Design review of a minibinder against an EthD family reductase

The target, an EthD family reductase from Bacteroidota: MKSKSIFLLLFALAHFAMGQESTSVKKGMTKIAILYPSGEGHTFDMEYYATQHMPMVAELFGEPLRHWAIDKGMSGRTPDAPLPYVAVGYFYFDSLEAYEKAFGPNAEKILGDIPNYTNIQPTVQISEVIR

The starting binder, 66 residues long: QSEGEETEEKRRLRAMAPAQMTEYAQQLLQQAQRDNPGDEKKARAQFKEDLKEAVKEFNEYLASLQ

The two are predicted to dock like this:
Amino acid sequence: MKSKSIFLLLFALAHFAMGQESTSVKKGMTKIAILYPSGEGHTFDMEYYATQHMPMVAELFGEPLRHWAIDKGMSGRTPDAPLPYVAVGYFYFDSLEAYEKAFGPNAEKILGDIPNYTNIQPTVQISEVIR
Amino acid sequence: QSEGEETEEKRRLRAMAPAQMTEYAQQLLQQAQRDNPGDEKKARAQFKEDLKEAVKEFNEYLASLQ
């Protein structure tokens, strides 16, 4: 048996399994944005947030979590303007109730991890996806 | 106000609770740091205990809105 045949089979299985998950963002979903404003004395460990905190949260939320994403702030309107946010985390659910149900049982673990990556008070915005 | 309107208001309040918890958790951390200046381990230990109690109380309140 040639190694190329085994590789093609494993590639096909991985592609098929990935195609079974719903990762697309759709109109009507509930979007939660956790915005971490810049400021004097503010600290934010992006590596921990991106590699430890957010993957843990995504696993805790499980299948009801349709998509999640992280942004690192680059600039405001102009290069000289203060950076509005150093980081933004996003969660997407089918409804606001789905978010509430996923969060409640996991609240202590999720919120208890905050000191490991930031001292920033976030702004939380809950939105409906329009497009 | 009818019972239908009150029930919907309670559902909306319950659904917004995670955002309120997130903001409150940061306040608990800041208070723990003020209570334990210069001692991050002690501040984090206090924060974890205070958070555990706050989450318990908040979830019990939300359950009472059912």

The site ran along a helical stretch of the target from L96 to N116, through the loop from T118 to P122, and onto the adjoining strand. Both of the binder's helices lay against it. Every structure and binding outcome here comes from computation, not experiment. Each variant was compared with its parent, the best design at that point.

With R44V, the binder's engagement with the target was predicted to be preserved. On helix 2, arginine had hydrogen bonded to target N116 and the backbone of P115, while valine only rested against P115. Those bonds seemed dispensable, but with no gain the parent stayed.

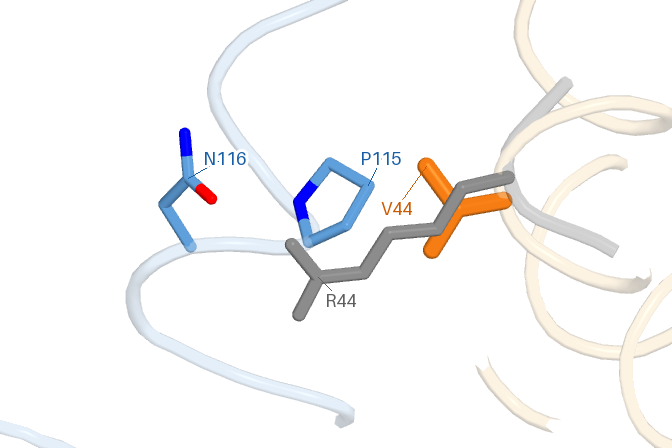
R44V beside target P115 and N116, with the old side chain in gray, the new one in orange and target residues in blue. Each close-up shows one of several predicted models, with close polar atoms joined by dashes; only those that persist from model to model count as bonds in the text.

Predicted binding by the N59E, L62I variant trailed the parent's. Near the end of helix 2, position 59 still grazed target G104, while position 62 lost its faint touch on E100. Such marginal contacts explained little, and neither swap was kept.

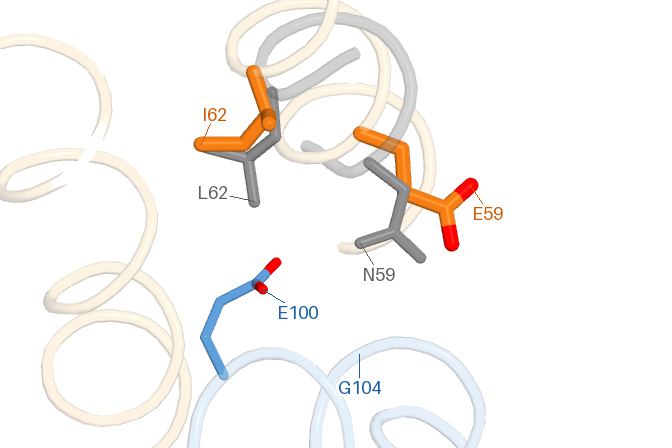
N59E and L62I with target E100 and G104.

For A15K with L62Y, the model expected binding to fall steeply. Lysine on helix 1 lost alanine's contact with target L96, and tyrosine, like leucine, only brushed E100. New contacts from binder F58 to F103 and from N59 to the G104 backbone evidently did not compensate. The pair was dropped.

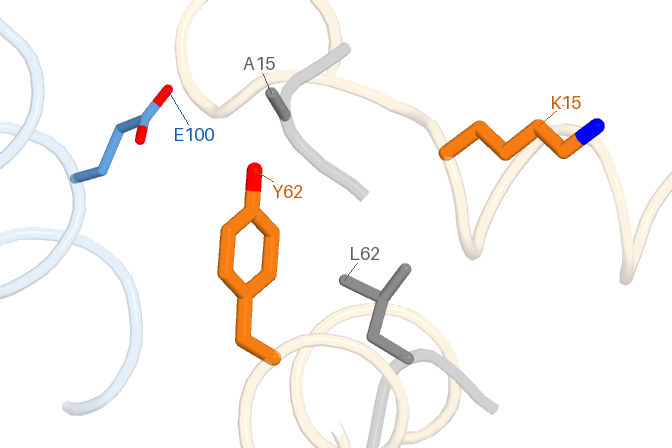
A15K and L62Y with target E100, the old binder laid onto the new pose.

Adding N59D and L62G made predicted binding much weaker, and both were discarded. The light touches on target G104 and E100 disappeared. These seemed too small to explain the drop, but aspartate and especially glycine are poor helix formers and may have loosened the end of helix 2.

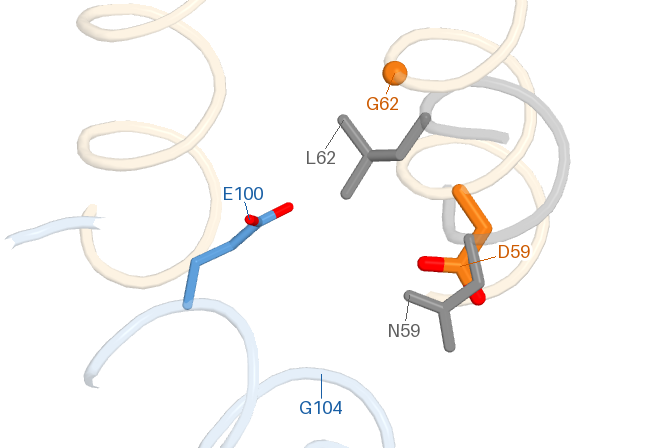
N59D and L62G with target E100 and G104.

When the binder took on P18R and Q30I, its modelled engagement was badly impaired, so the parent stood. On helix 1, arginine kept proline's contacts with target Y99 and F103 but lost E100, and isoleucine gave up glutamine's slight reach to N119 and Q121. Crowding a charge against an aromatic patch may have been costly, though either swap could have been responsible.

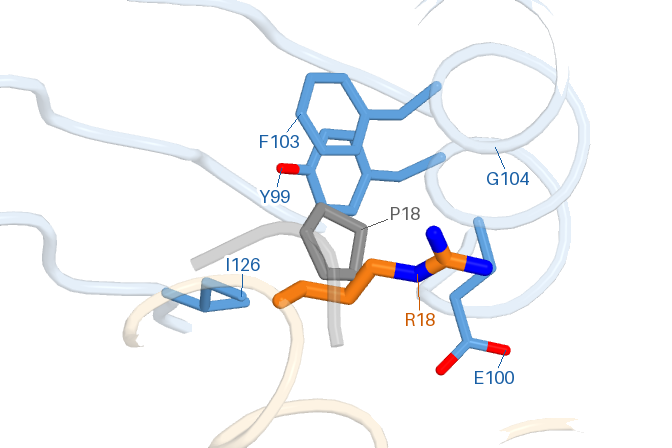
P18R with target Y99, E100, F103, G104 and I126.

Computed binding by the R11L, R44Y variant fell short of the parent's, and it was set aside. Leucine on helix 1 lost arginine's contact with target E97. Tyrosine lay against P115 without arginine's hydrogen bonds. Since R44V had shed those harmlessly, suspicion fell on the missing positive charge near E97, although tyrosine's bulk could also have mattered.

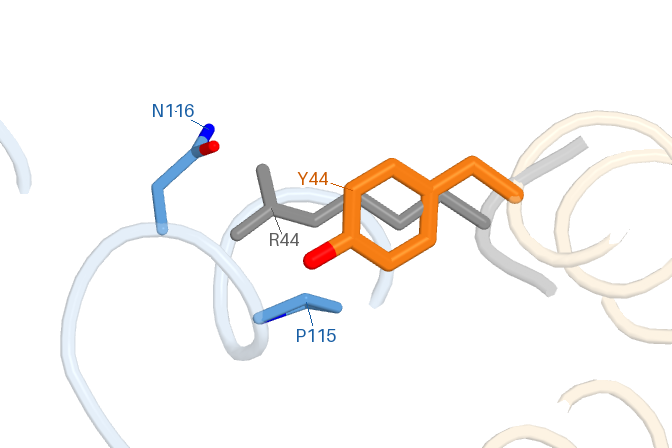
R44Y with target P115 and N116.

For Q26I with F58M, the model expected binding to rise. On helix 1, glutamine had touched target I120 and Q121 and hydrogen bonded to the N119 backbone; isoleucine instead nestled against I114, N119 and Q121. On helix 2, flexible methionine reached F103, where phenylalanine had made no lasting contact. Binder T22 also gained I34, and E23 gained T123 and a hydrogen bond to the V124 backbone. The credit could not be divided, and both swaps entered the parent.

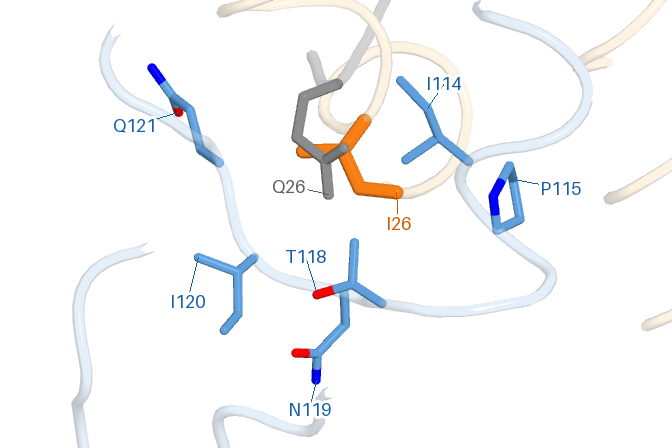
Q26I with target I114, P115 and the loop from T118 to Q121.

Adding E23V weakened predicted binding, and it was not kept. Glutamate on helix 1 had lain along target T123 and V124, bonding to the V124 backbone. Valine, with no polar tip, touched only Q121. Neighboring contacts went too, including binder Q27's hydrogen bond to Q121, suggesting that glutamate helped seat this part of the helix.

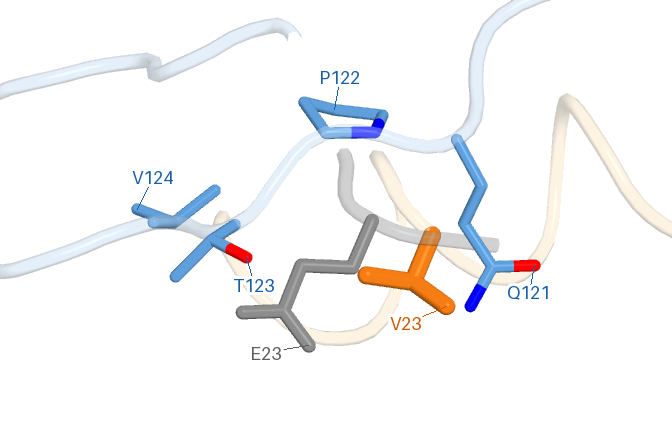
E23V with target Q121, P122, T123 and V124.

With T22I and L51F together, predicted engagement was severely impaired, and the pair was abandoned. Threonine had sat against target I34, L111 and V124, and leucine against E108 and L111. The model could not place the variant reliably, leaving no new contacts to read. Enlarging side chains from both helices around L111 may have overfilled the space.

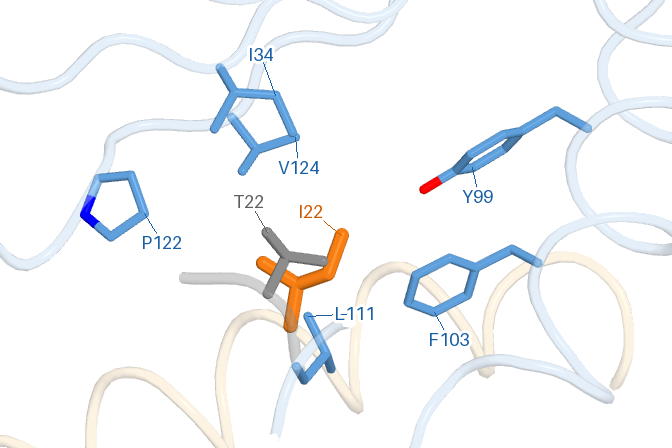
T22I with target I34, Y99, F103, L111, P122 and V124.

Modelled binding by the E23M variant lagged behind the parent's, so glutamate stayed. Methionine touched target Q121 and bonded to it through the binder's backbone, but left T123 and V124, and the same neighboring contacts vanished as with valine. Length without a good hydrogen-bonding group was apparently not enough.

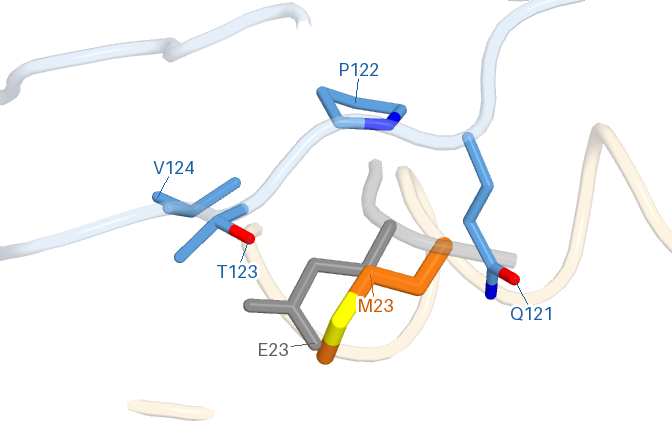
E23M with target Q121, P122, T123 and V124.

For I26T, the model expected binding to hold. Threonine gave up target I114 and N119, kept Q121, and both touched I120 and hydrogen bonded to its backbone. A polar bond seemed able to stand in for nonpolar packing here. The parent retained isoleucine.

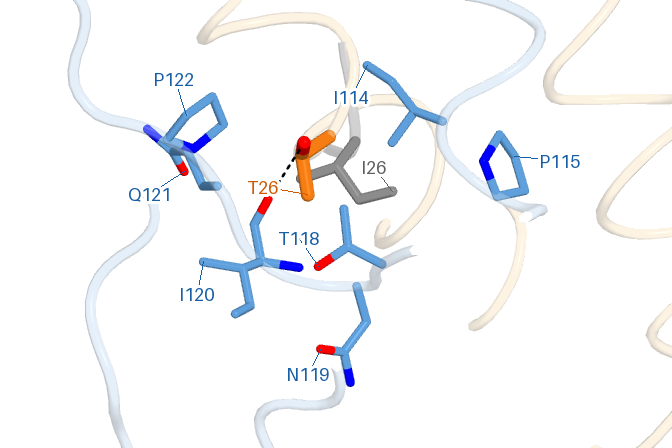
I26T with target I114, P115 and the loop from T118 to P122.

Adding L29Y made predicted binding tighter. Both side chains reached from helix 1 to target P115, but a flat aromatic ring is a good partner for proline and plausibly covered it better. Binder Q30 also gained a hydrogen bond to the N119 backbone. This variant became the parent.

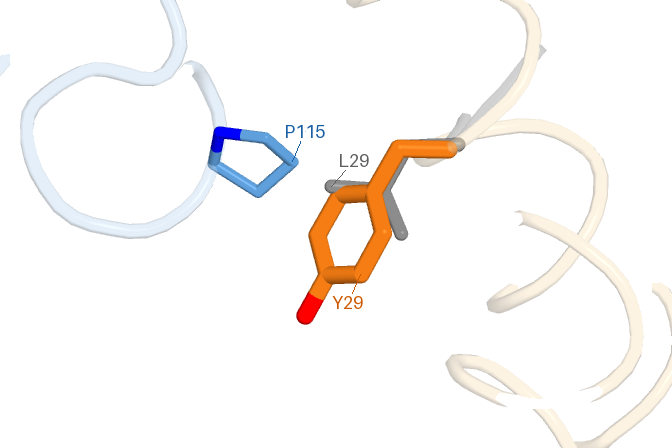
L29Y with target P115.

When the binder took on T22I alone, its computed engagement was about unchanged. Isoleucine kept target I34, L111 and V124 and added F103, while binder R14 lost its salt bridge to E100 and A15 left L96. The swap was not adopted. Its tolerance pointed to L51F, or the combination, as the cause of the earlier collapse, though the parent had since changed.

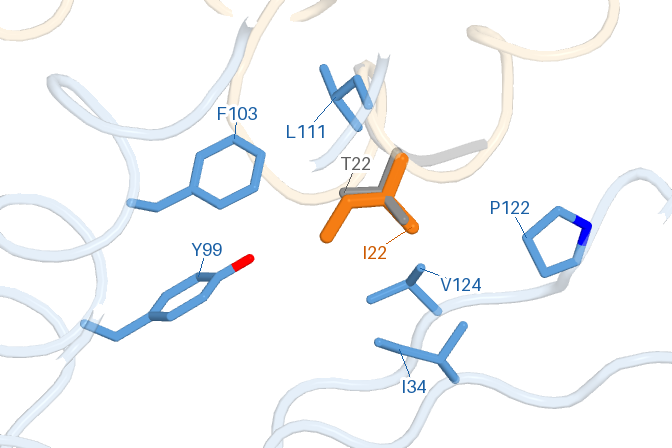
T22I with target I34, Y99, F103, L111, P122 and V124.

Predicted binding by the E23D, I26L variant fell far behind the parent's, and neither swap survived. Aspartate kept a bond from its own backbone to target Q121 but lost T123 and V124, perhaps being too short to reach the strand. Leucine kept most of isoleucine's contacts but missed P115. Binder T22 also slipped off V124, and Q27 off Q121.

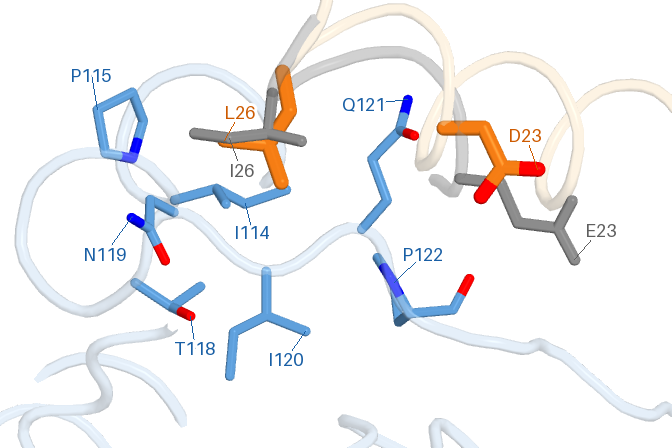
E23D and I26L with target I114, P115 and the loop from T118 to P122.

For P18M with M21L, the model expected binding to increase. In this parent, proline touched target Y99 and F103; methionine spread across L96 and E100 as well, while leucine took over the contact with L111. Binder R11 and R14 formed salt bridges to E97, and A15 reached I126. Fuller coverage of the nonpolar patch, and perhaps a more regular helix without proline, could explain the gain. The swaps were not separated, and both were carried forward.

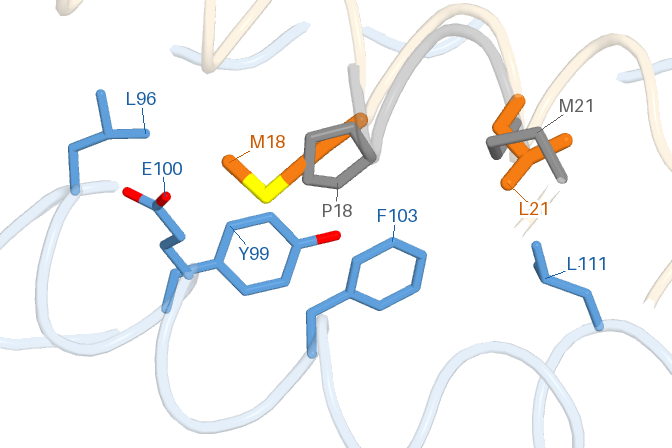
P18M and M21L with target L96, Y99, E100, F103 and L111.

Adding L62Y alone made modelled binding weaker, so leucine remained. It had rested on target E100, whereas tyrosine found no stable partner. Binder R14 lost its bridge to E97, A15 left I126 and M18 left L96, suggesting that the larger ring disturbed the seating of helix 1 too.

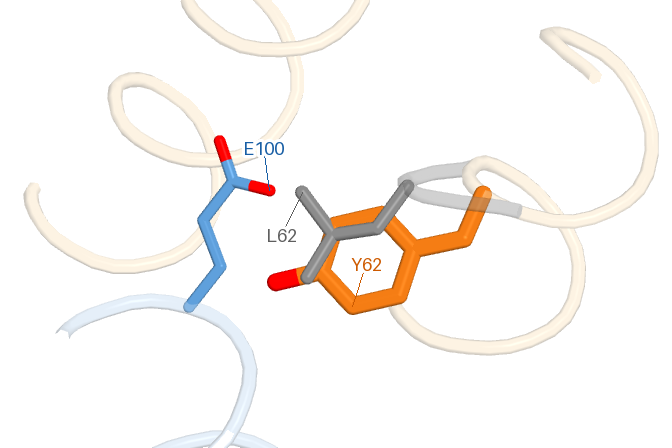
L62Y with target E100.

With A15K and R44F, engagement was predicted to stay level, and the parent was retained. Lysine kept alanine's contacts with target L96 and I126, presumably through its carbon chain. Phenylalanine lost the hydrogen bond to N116 and only skimmed G112. Lysine could therefore be accommodated in this setting, making L62Y the likelier liability in their earlier pairing.

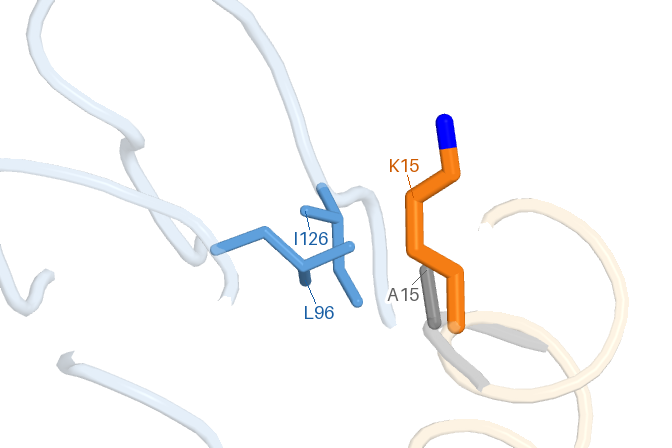
A15K with target L96 and I126.

Computed binding by the R11E, F47I variant came in below the parent's, and both swaps were dropped. Glutamate still touched target L96 but replaced the salt bridge to E97 with a like charge, and binder R14 lost its bridge there too. On helix 2, isoleucine lost phenylalanine's hold on G112 and P115. Either loss could have accounted for the result.

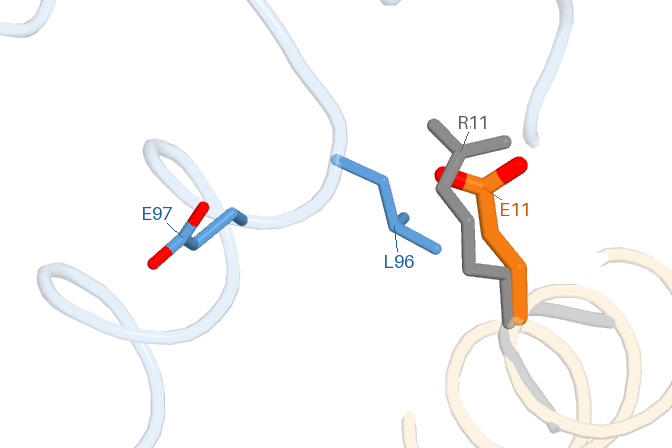
R11E with target L96 and E97.

For E23N with A45E, the model expected binding to hold steady, leaving the parent in place. Asparagine left target T123 and V124 but hydrogen bonded to Q121 and the P122 backbone. Position 45, on helix 2, made no lasting contact either way. Position 23 thus seemed to need a side-chain hydrogen bond more than a negative charge.

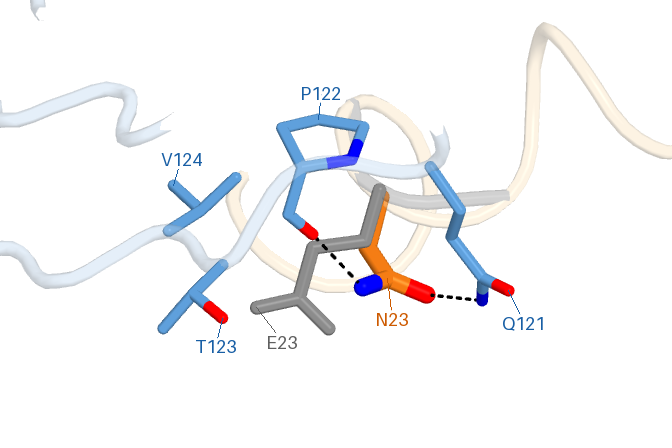
E23N with target Q121, P122, T123 and V124.

The best design carried P18M, M21L, Q26I, L29Y and F58M. It was predicted to bind far better than the start, with a confidently modelled interface.

Its sequence: QSEGEETEEKRRLRAMAMAQLTEYAIQLYQQAQRDNPGDEKKARAQFKEDLKEAVKEMNEYLASLQ

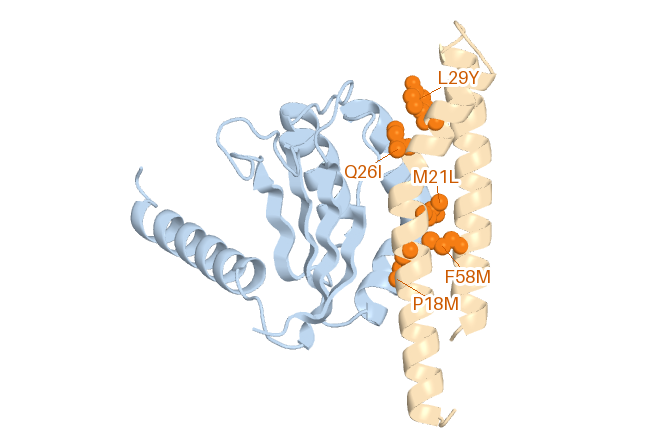
The whole final complex, with the target in pale blue, the binder in pale orange and side chains that differ from the start as orange spheres.

The predictions favored a largely nonpolar center. Binder M18 covered target L96, Y99 and F103, with M58 also on F103, while L21, T22, A25 and L51 surrounded L111. Target P115 suited aromatic partners, with binder Y29 the one gain traced to a single swap and F47 alongside it. Position 22 accepted threonine or isoleucine, as did position 26.

Around that center, the predictions favored a side chain at binder position 23 that could hydrogen bond to the target backbone, either glutamate or asparagine. They also leaned toward arginines at 11 and 14 facing target E97 and E100, and leucine at 62 against E100. Positions 15 and 44 had some latitude.

The clearest choices to avoid were valine or methionine at 23 and tyrosine at 62. Arginine at 18, aspartate at 23, phenylalanine at 51, acidic residues at 59, glycine at 62, and replacing R11 or F47 were also disfavored in the predictions, but each was seen only alongside another swap.